Biochemist: How does one small protein cover both an acidic surface and a greasy one? This site, on a DUF3316 domain-containing protein from Vibrio, has strands rich in carboxylates beside a helix of mostly nonpolar residues. The binder is a 69-residue minibinder.

Target sequence: MKKALVILTTMSLSAGAFAAVNTAEKETTIATDAYQSQQQAYDAGFKLVDQLNQLPAEKLAQELNIFDAQIATESLKVTDAEVKVEPFAPKEGQIQYRALVDVDYQYTMRGGQS

Starting binder: PPDYEAMPRSALRRALRRRRRFLALLREALREAEAAGGRAEGLAREVRRKIRETLAEYRRILRAYLRQQ

In silico complex, binder last:
Amino acid sequence: MKKALVILTTMSLSAGAFAAVNTAEKETTIATDAYQSQQQAYDAGFKLVDQLNQLPAEKLAQELNIFDAQIATESLKVTDAEVKVEPFAPKEGQIQYRALVDVDYQYTMRGGQS
Amino acid sequence: PPDYEAMPRSALRRALRRRRRFLALLREALREAEAAGGRAEGLAREVRRKIRETLAEYRRILRAYLRQQ
């Protein structure tokens, strides 16, 4: 067999295991703007979730402030999200609401650990 | 390791779900590596190590979650 064929076969047989070993799972929280009602805050939170799920990987990395060159950016994806709404009062007697979106995301490191 | 006992139940529930998802990924990767035979034995060993580590973390999170009942 030619060297090139053997290399391709080896890479194909092990690609999933290599990716899994080099996978990182992360979490972050993103706050929305303030709203006058809980429903408006929930709506804003789920709109943000929809946006994150629709972004291509490069734009998602920018949104999540990921700038590490050791990350295979094309592998970045959101794996879960949860919306919570919390009240707050910027002034006495004025209650507003903000959504907190807890985002789980996953990416693969480019070969070799450092 | 994180102080899981200081985390709210919702954060612990999400952490448990994350570990369950990762374990499923690792189990599939292990099947792939074992099917590849001797050329992938080093990778299979690494996947088994990751499974053990992830299970240990899952148990710690689960203990914290159950204590908050």

Structural biologist: Every structure and outcome here is a computed view of the interface, not a laboratory measurement. At the start, arginines on the binder's first helix pair with the target's D80, E82 and D104. Binder F22, L25, L26 and A29, with L43, E46 and V47 on the second helix, cover the target's stretch from S14 to E25. Each step is built on the best design so far, the incumbent, and judged against it.

Biochemist: Would E32->Q, on the binder's first helix, bind less well than the incumbent?

Structural biologist: No, it is predicted to bind about as well. The glutamate only grazes the target around S12 to A17. Glutamine drops the charge and rests against target L13, with no evident benefit, so the starting design stays.

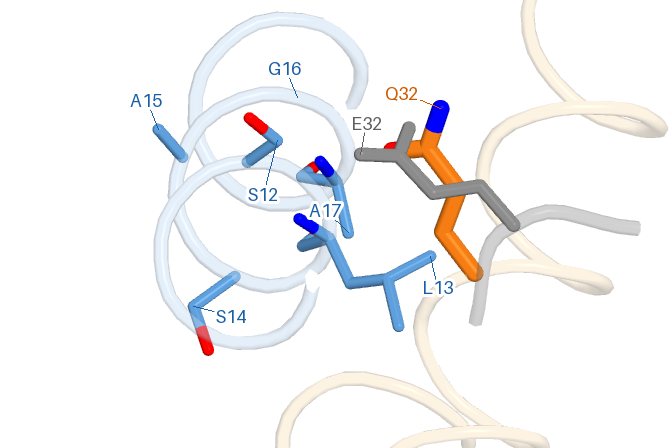
E32->Q near target L13, S14 and A17, with the old side chain gray, the new one orange and the target's residues blue. Here and below, any dashes link polar atoms that lie close in one sampled model; the text counts only contacts that most of the models share.

Biochemist: Does reversing the charge with E32->K improve binding?

Structural biologist: No, predicted binding is on a par. Lysine also leans on target L13. That part of the target is uncharged, which may be why the sign matters so little.

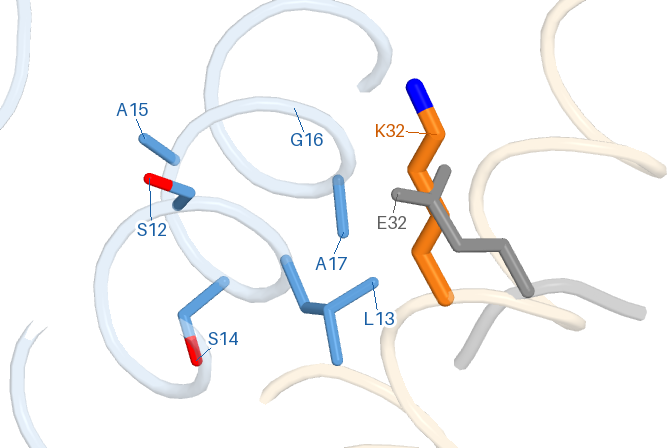
E32->K beside the target's S12 to A17 stretch.

Biochemist: After K50->Y, on the second helix, does binding go down?

Structural biologist: Yes, it goes down in the prediction. The lysine just brushes target V21, and with tyrosine the binder cannot be placed reliably. A rigid ring may fit badly where a flexible chain can adjust, but so faint a contact does not establish the cause. We keep K50.

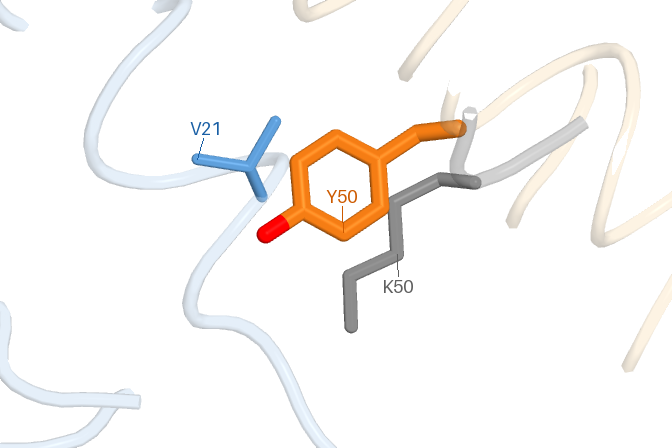
K50->Y with target V21.

Biochemist: Does E32->R enhance binding?

Structural biologist: No, computed binding is essentially unaltered. Arginine lies against target L13, as glutamine and lysine do. The position seems indifferent among these long polar side chains, and E32 stays.

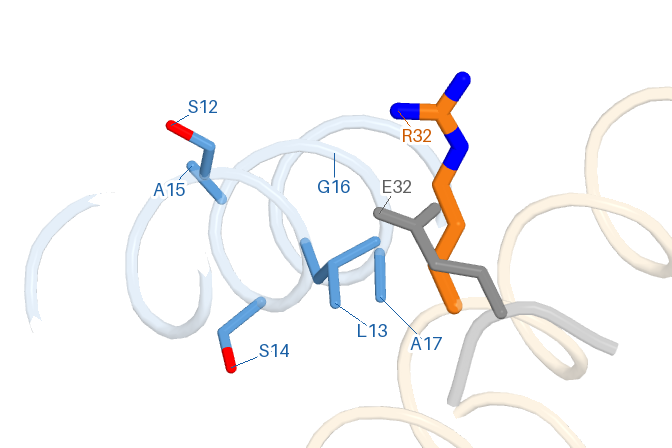
E32->R alongside target residues S12 to A17.

Biochemist: Which way does binding move with A36->F, late in the first helix?

Structural biologist: Neither way, by the prediction. The alanine hardly reaches target L13, while the ring extends to target T10. That extra contact at the rim apparently adds too little to displace the incumbent.

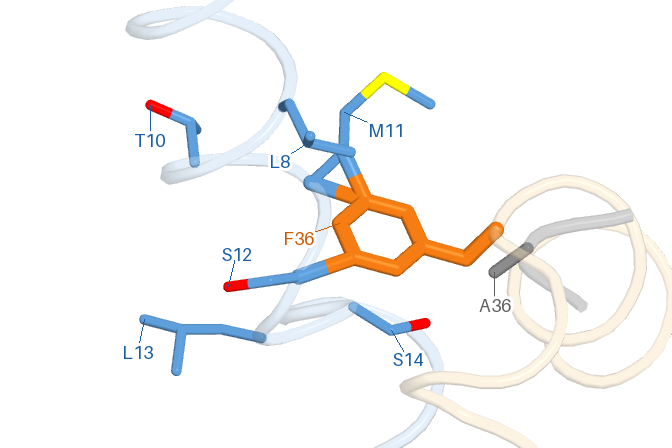
A36->F near target T10, M11 and L13.

Biochemist: If we make R14->H in the first helix, do we lose affinity?

Structural biologist: Yes, predicted affinity falls. Binder R14 forms salt bridges with target D80, E82 and D104, lies against E82 and D102, and hydrogen-bonds to the D102 backbone. With histidine, no dependable pose emerges. Being shorter and mostly neutral, it presumably cannot span that cluster of acids.

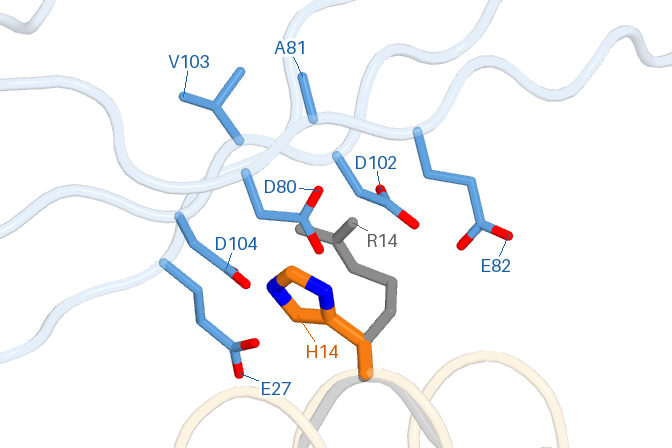
R14->H laid onto the earlier design's pose, with target D80, E82, D102 and D104.

Biochemist: Would R39->E, in the loop between the helices, bind less well?

Structural biologist: No, it is expected to bind about as well. Either residue only skims target T10. This arginine has no acidic partner on the target to lose, which probably makes the reversal harmless. The incumbent stands.

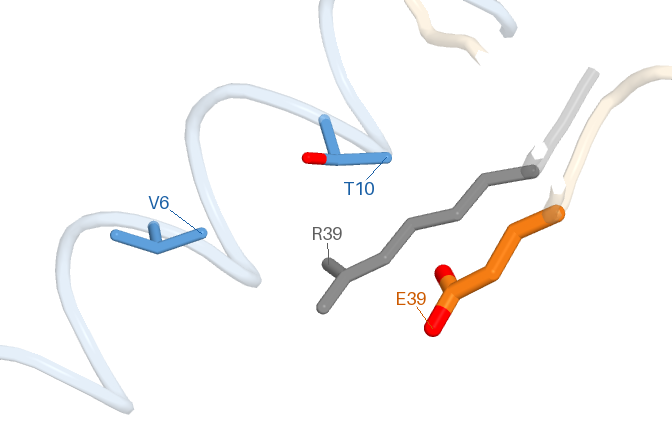
R39->E with target V6 and T10.

Biochemist: Is binding improved with R14->F?

Structural biologist: No, modelled binding declines, and the binder's placement becomes uncertain. Phenylalanine has bulk, but neither the charge for target D80, E82 and D104 nor a donor for the D102 backbone. Filling the space seems insufficient, so R14 remains.

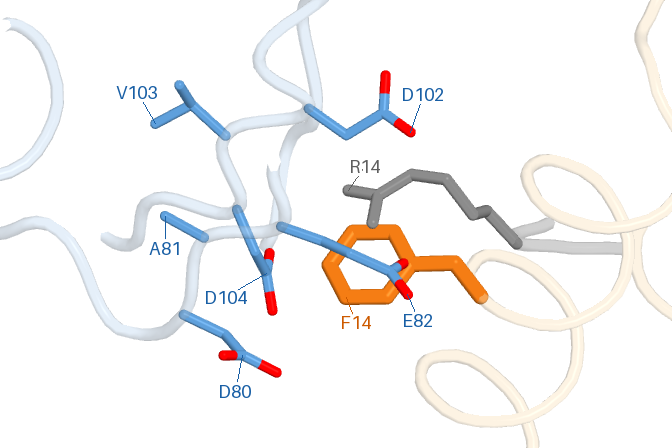
R14->F among target D80, E82, D102 and D104.

Biochemist: Does binding drop after F22->M, midway along the first helix?

Structural biologist: No, it is predicted to rise instead. The phenylalanine sits against target T23 and E25, whereas methionine keeps T23 and leaves E25. Binder R21 now forms a salt bridge with that E25, and binder K50 hydrogen-bonds to the backbone of target V21. My inference is that the slimmer, flexible side chain frees the carboxylate for a better partner. This variant becomes the incumbent.

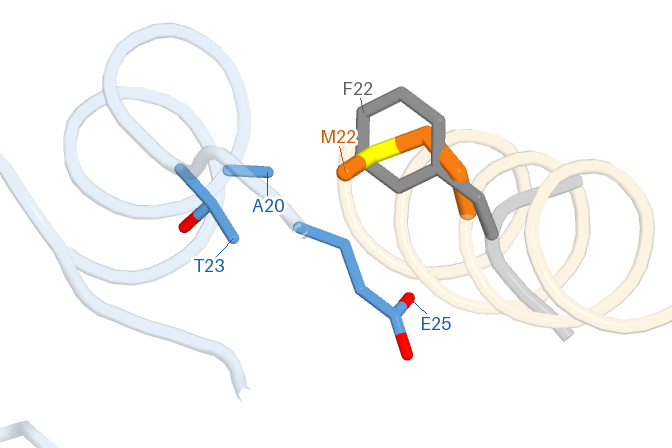
F22->M with target A20, T23 and E25.

Biochemist: Does A29->G/V47->A, with a substitution in each helix, enhance binding?

Structural biologist: Yes, the prediction is for enhanced binding. Binder A29 presses on target A17, while glycine only lightly meets G16, A17 and A20. Binder V47 by now merely grazes target A17 and V21, and alanine grazes V21 alone. Elsewhere, binder L25 gains target T23 and binder L26 gains target V21, although binder E32 loses a contact with target L13. Smaller side chains may let the helices settle closer, but neither substitution is tested alone. Both are carried forward.

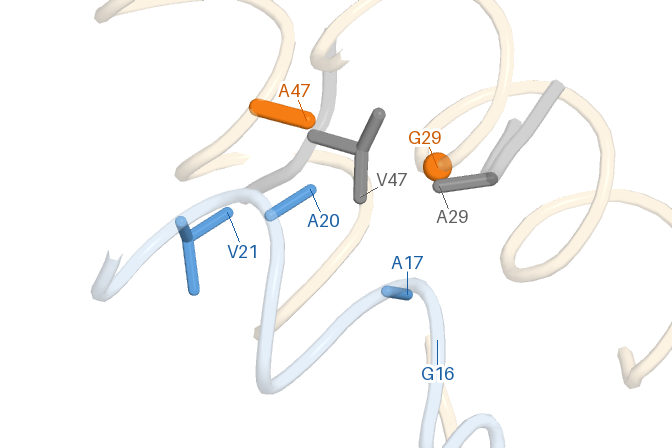
A29->G/V47->A facing target G16, A17, A20 and V21.

Biochemist: What is the direction of any change with A36->G?

Structural biologist: There is no real shift in predicted binding. The alanine's faint contact, now with target S14, disappears, and binder E32 picks up a hydrogen bond to the backbone of target A17. With both phenylalanine and glycine tolerated, position 36 looks peripheral. We keep alanine.

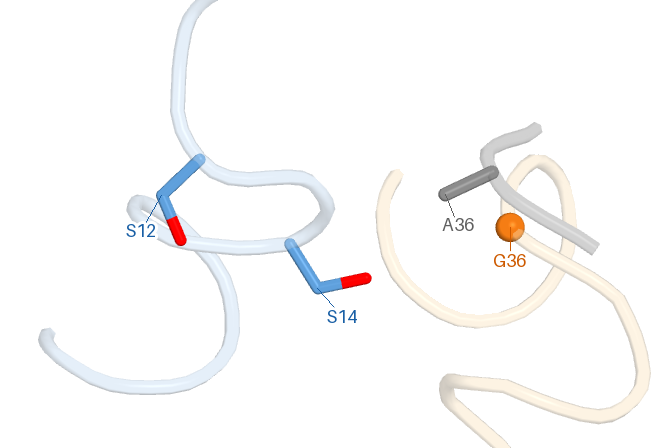
A36->G near target S12 and S14.

Biochemist: If we make S10->D, near the start of the first helix, do we lose affinity?

Structural biologist: No, we are predicted to gain it. Serine and aspartate both lie at the very edge of contact with target K84, and binder R21 loses a salt bridge with target D80, so the contacts do not explain the gain. Longer-range attraction to K84 is possible, as is aspartate stabilizing the helix's amino end. This is the new incumbent.

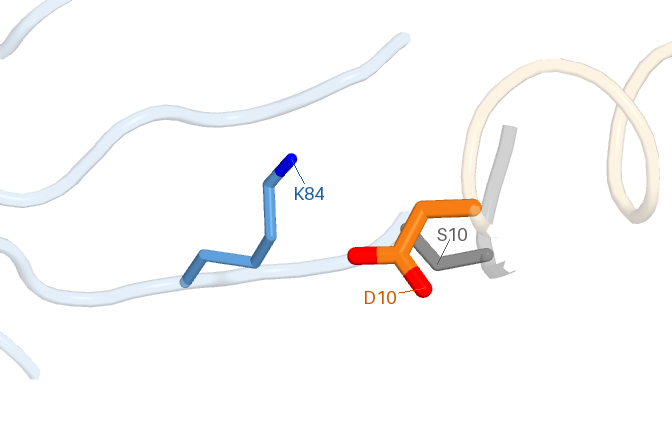
S10->D with target K84.

Biochemist: Would E41->A/L66->R, both in the second helix, bind less well?

Structural biologist: Yes, it is predicted to bind far less well. Neither original residue touches the target consistently, yet the variant has no trustworthy pose. Lost contacts cannot account for that. The binder's own fold may suffer, or the added positive charge may matter. Neither substitution is kept.

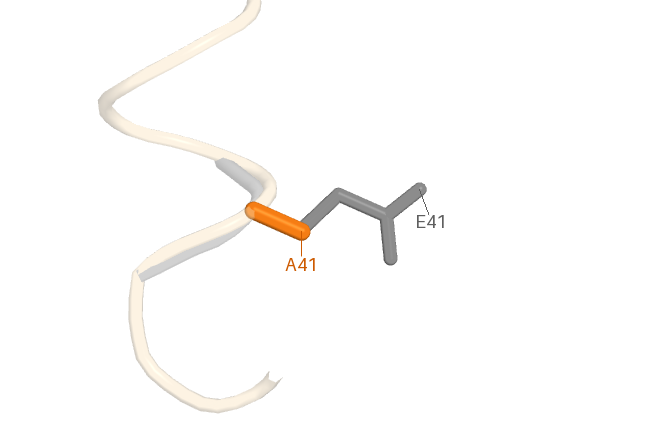
E41->A laid onto the earlier design's pose, with no target residue close enough to draw.

Biochemist: Does E5->D/L66->R improve on the incumbent?

Structural biologist: No, computed binding declines sharply, again without a reliable pose. Binder E5, in the opening loop, also has no lasting contact with the target. Suspicion falls on the shared L66->R, perhaps because the leucine helps hold the binder together, but that substitution never appears alone. The incumbent stays.

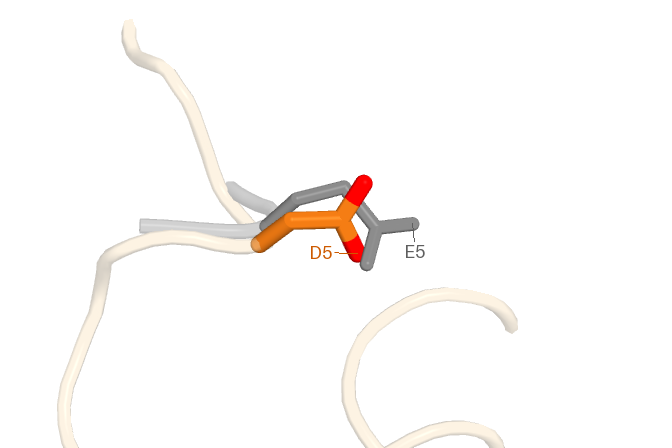
E5->D laid onto the earlier design's pose, with no target residue within drawing range.

Biochemist: After M22->H/A33->Y, both in the first helix, does binding go down?

Structural biologist: Yes, it goes down steeply in the prediction. Methionine rests on target T23 and A24, while histidine hydrogen-bonds to the T23 backbone and lies against E25. Alanine scarcely meets target A17, while tyrosine covers L13, A17 and V21 and bonds to the A17 backbone. Binder R21 also gains packing against target E25, and binder E32 gains hydrogen bonds to target S14.

Against that, binder R17 loses its salt bridge to target E82, binder L26 leaves target V21, and binder L43 leaves target A17. The tyrosine may wedge the leucines away, or a ring at position 22 may again crowd target E25. We cannot separate the two, but the new contacts evidently do not compensate, and the pair is dropped.

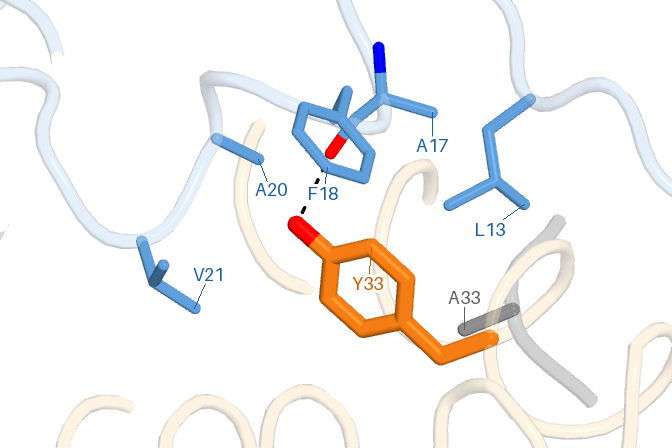
A33->Y against target L13, A17 and V21.

Biochemist: Does R14->V enhance binding?

Structural biologist: No, it greatly reduces predicted binding. The arginine's salt bridges to target D80, E82 and D104 vanish, along with its hold on D102. The binder adopts a different pose, in which valine only skims target F46, D80, A81 and E82. Together with histidine and phenylalanine, this suggests that arginine's reach and charge help fix the binder in place.

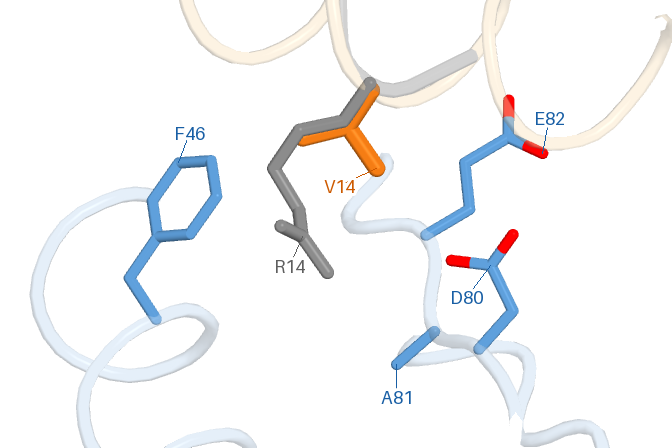
R14->V, with the old binder laid onto the new pose, near target F46, D80, A81 and E82.

Biochemist: Which design comes out best overall?

Structural biologist: The one carrying S10->D/F22->M/A29->G/V47->A. It is predicted to bind far better than the starting design, and its interface is modelled with confidence.

Final binder: PPDYEAMPRDALRRALRRRRRMLALLREGLREAEAAGGRAEGLAREARRKIRETLAEYRRILRAYLRQQ

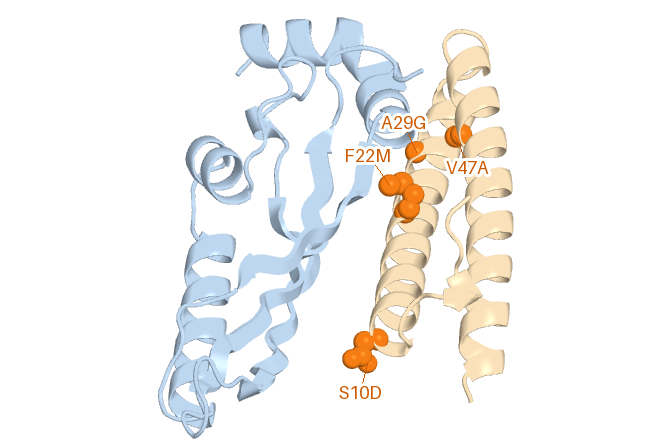
The whole final complex, with the target pale blue, the binder pale orange and the side chains that differ from the start as orange spheres.

Biochemist: So what does this target want from a binder?

Structural biologist: On the strands, the predictions favor long, positive side chains. Binder R14 meets target D80, E82 and D104, and every replacement tried fares worse. Binder R13, R17, R18 and R21 extend that network, with R21 reaching target E25. Beside them, flexible methionine is preferred to phenylalanine at position 22, and aspartate to serine at position 10.

Over the target's helix, they favor a close nonpolar fit, with binder L25, L26 and L43 covering target A17, F18, A20 and V21. Small residues at binder positions 29 and 47 do well as a pair, and binder K50 bonds to the backbone of target V21. Positions 32, 36 and 39 tolerate the changes tried but offer no gain.

The predictions argue against replacing R14, putting tyrosine at position 50, or combining histidine at 22 with tyrosine at 33. They also argue against both pairs containing L66->R, so a residue that does not touch the target is not necessarily free to change.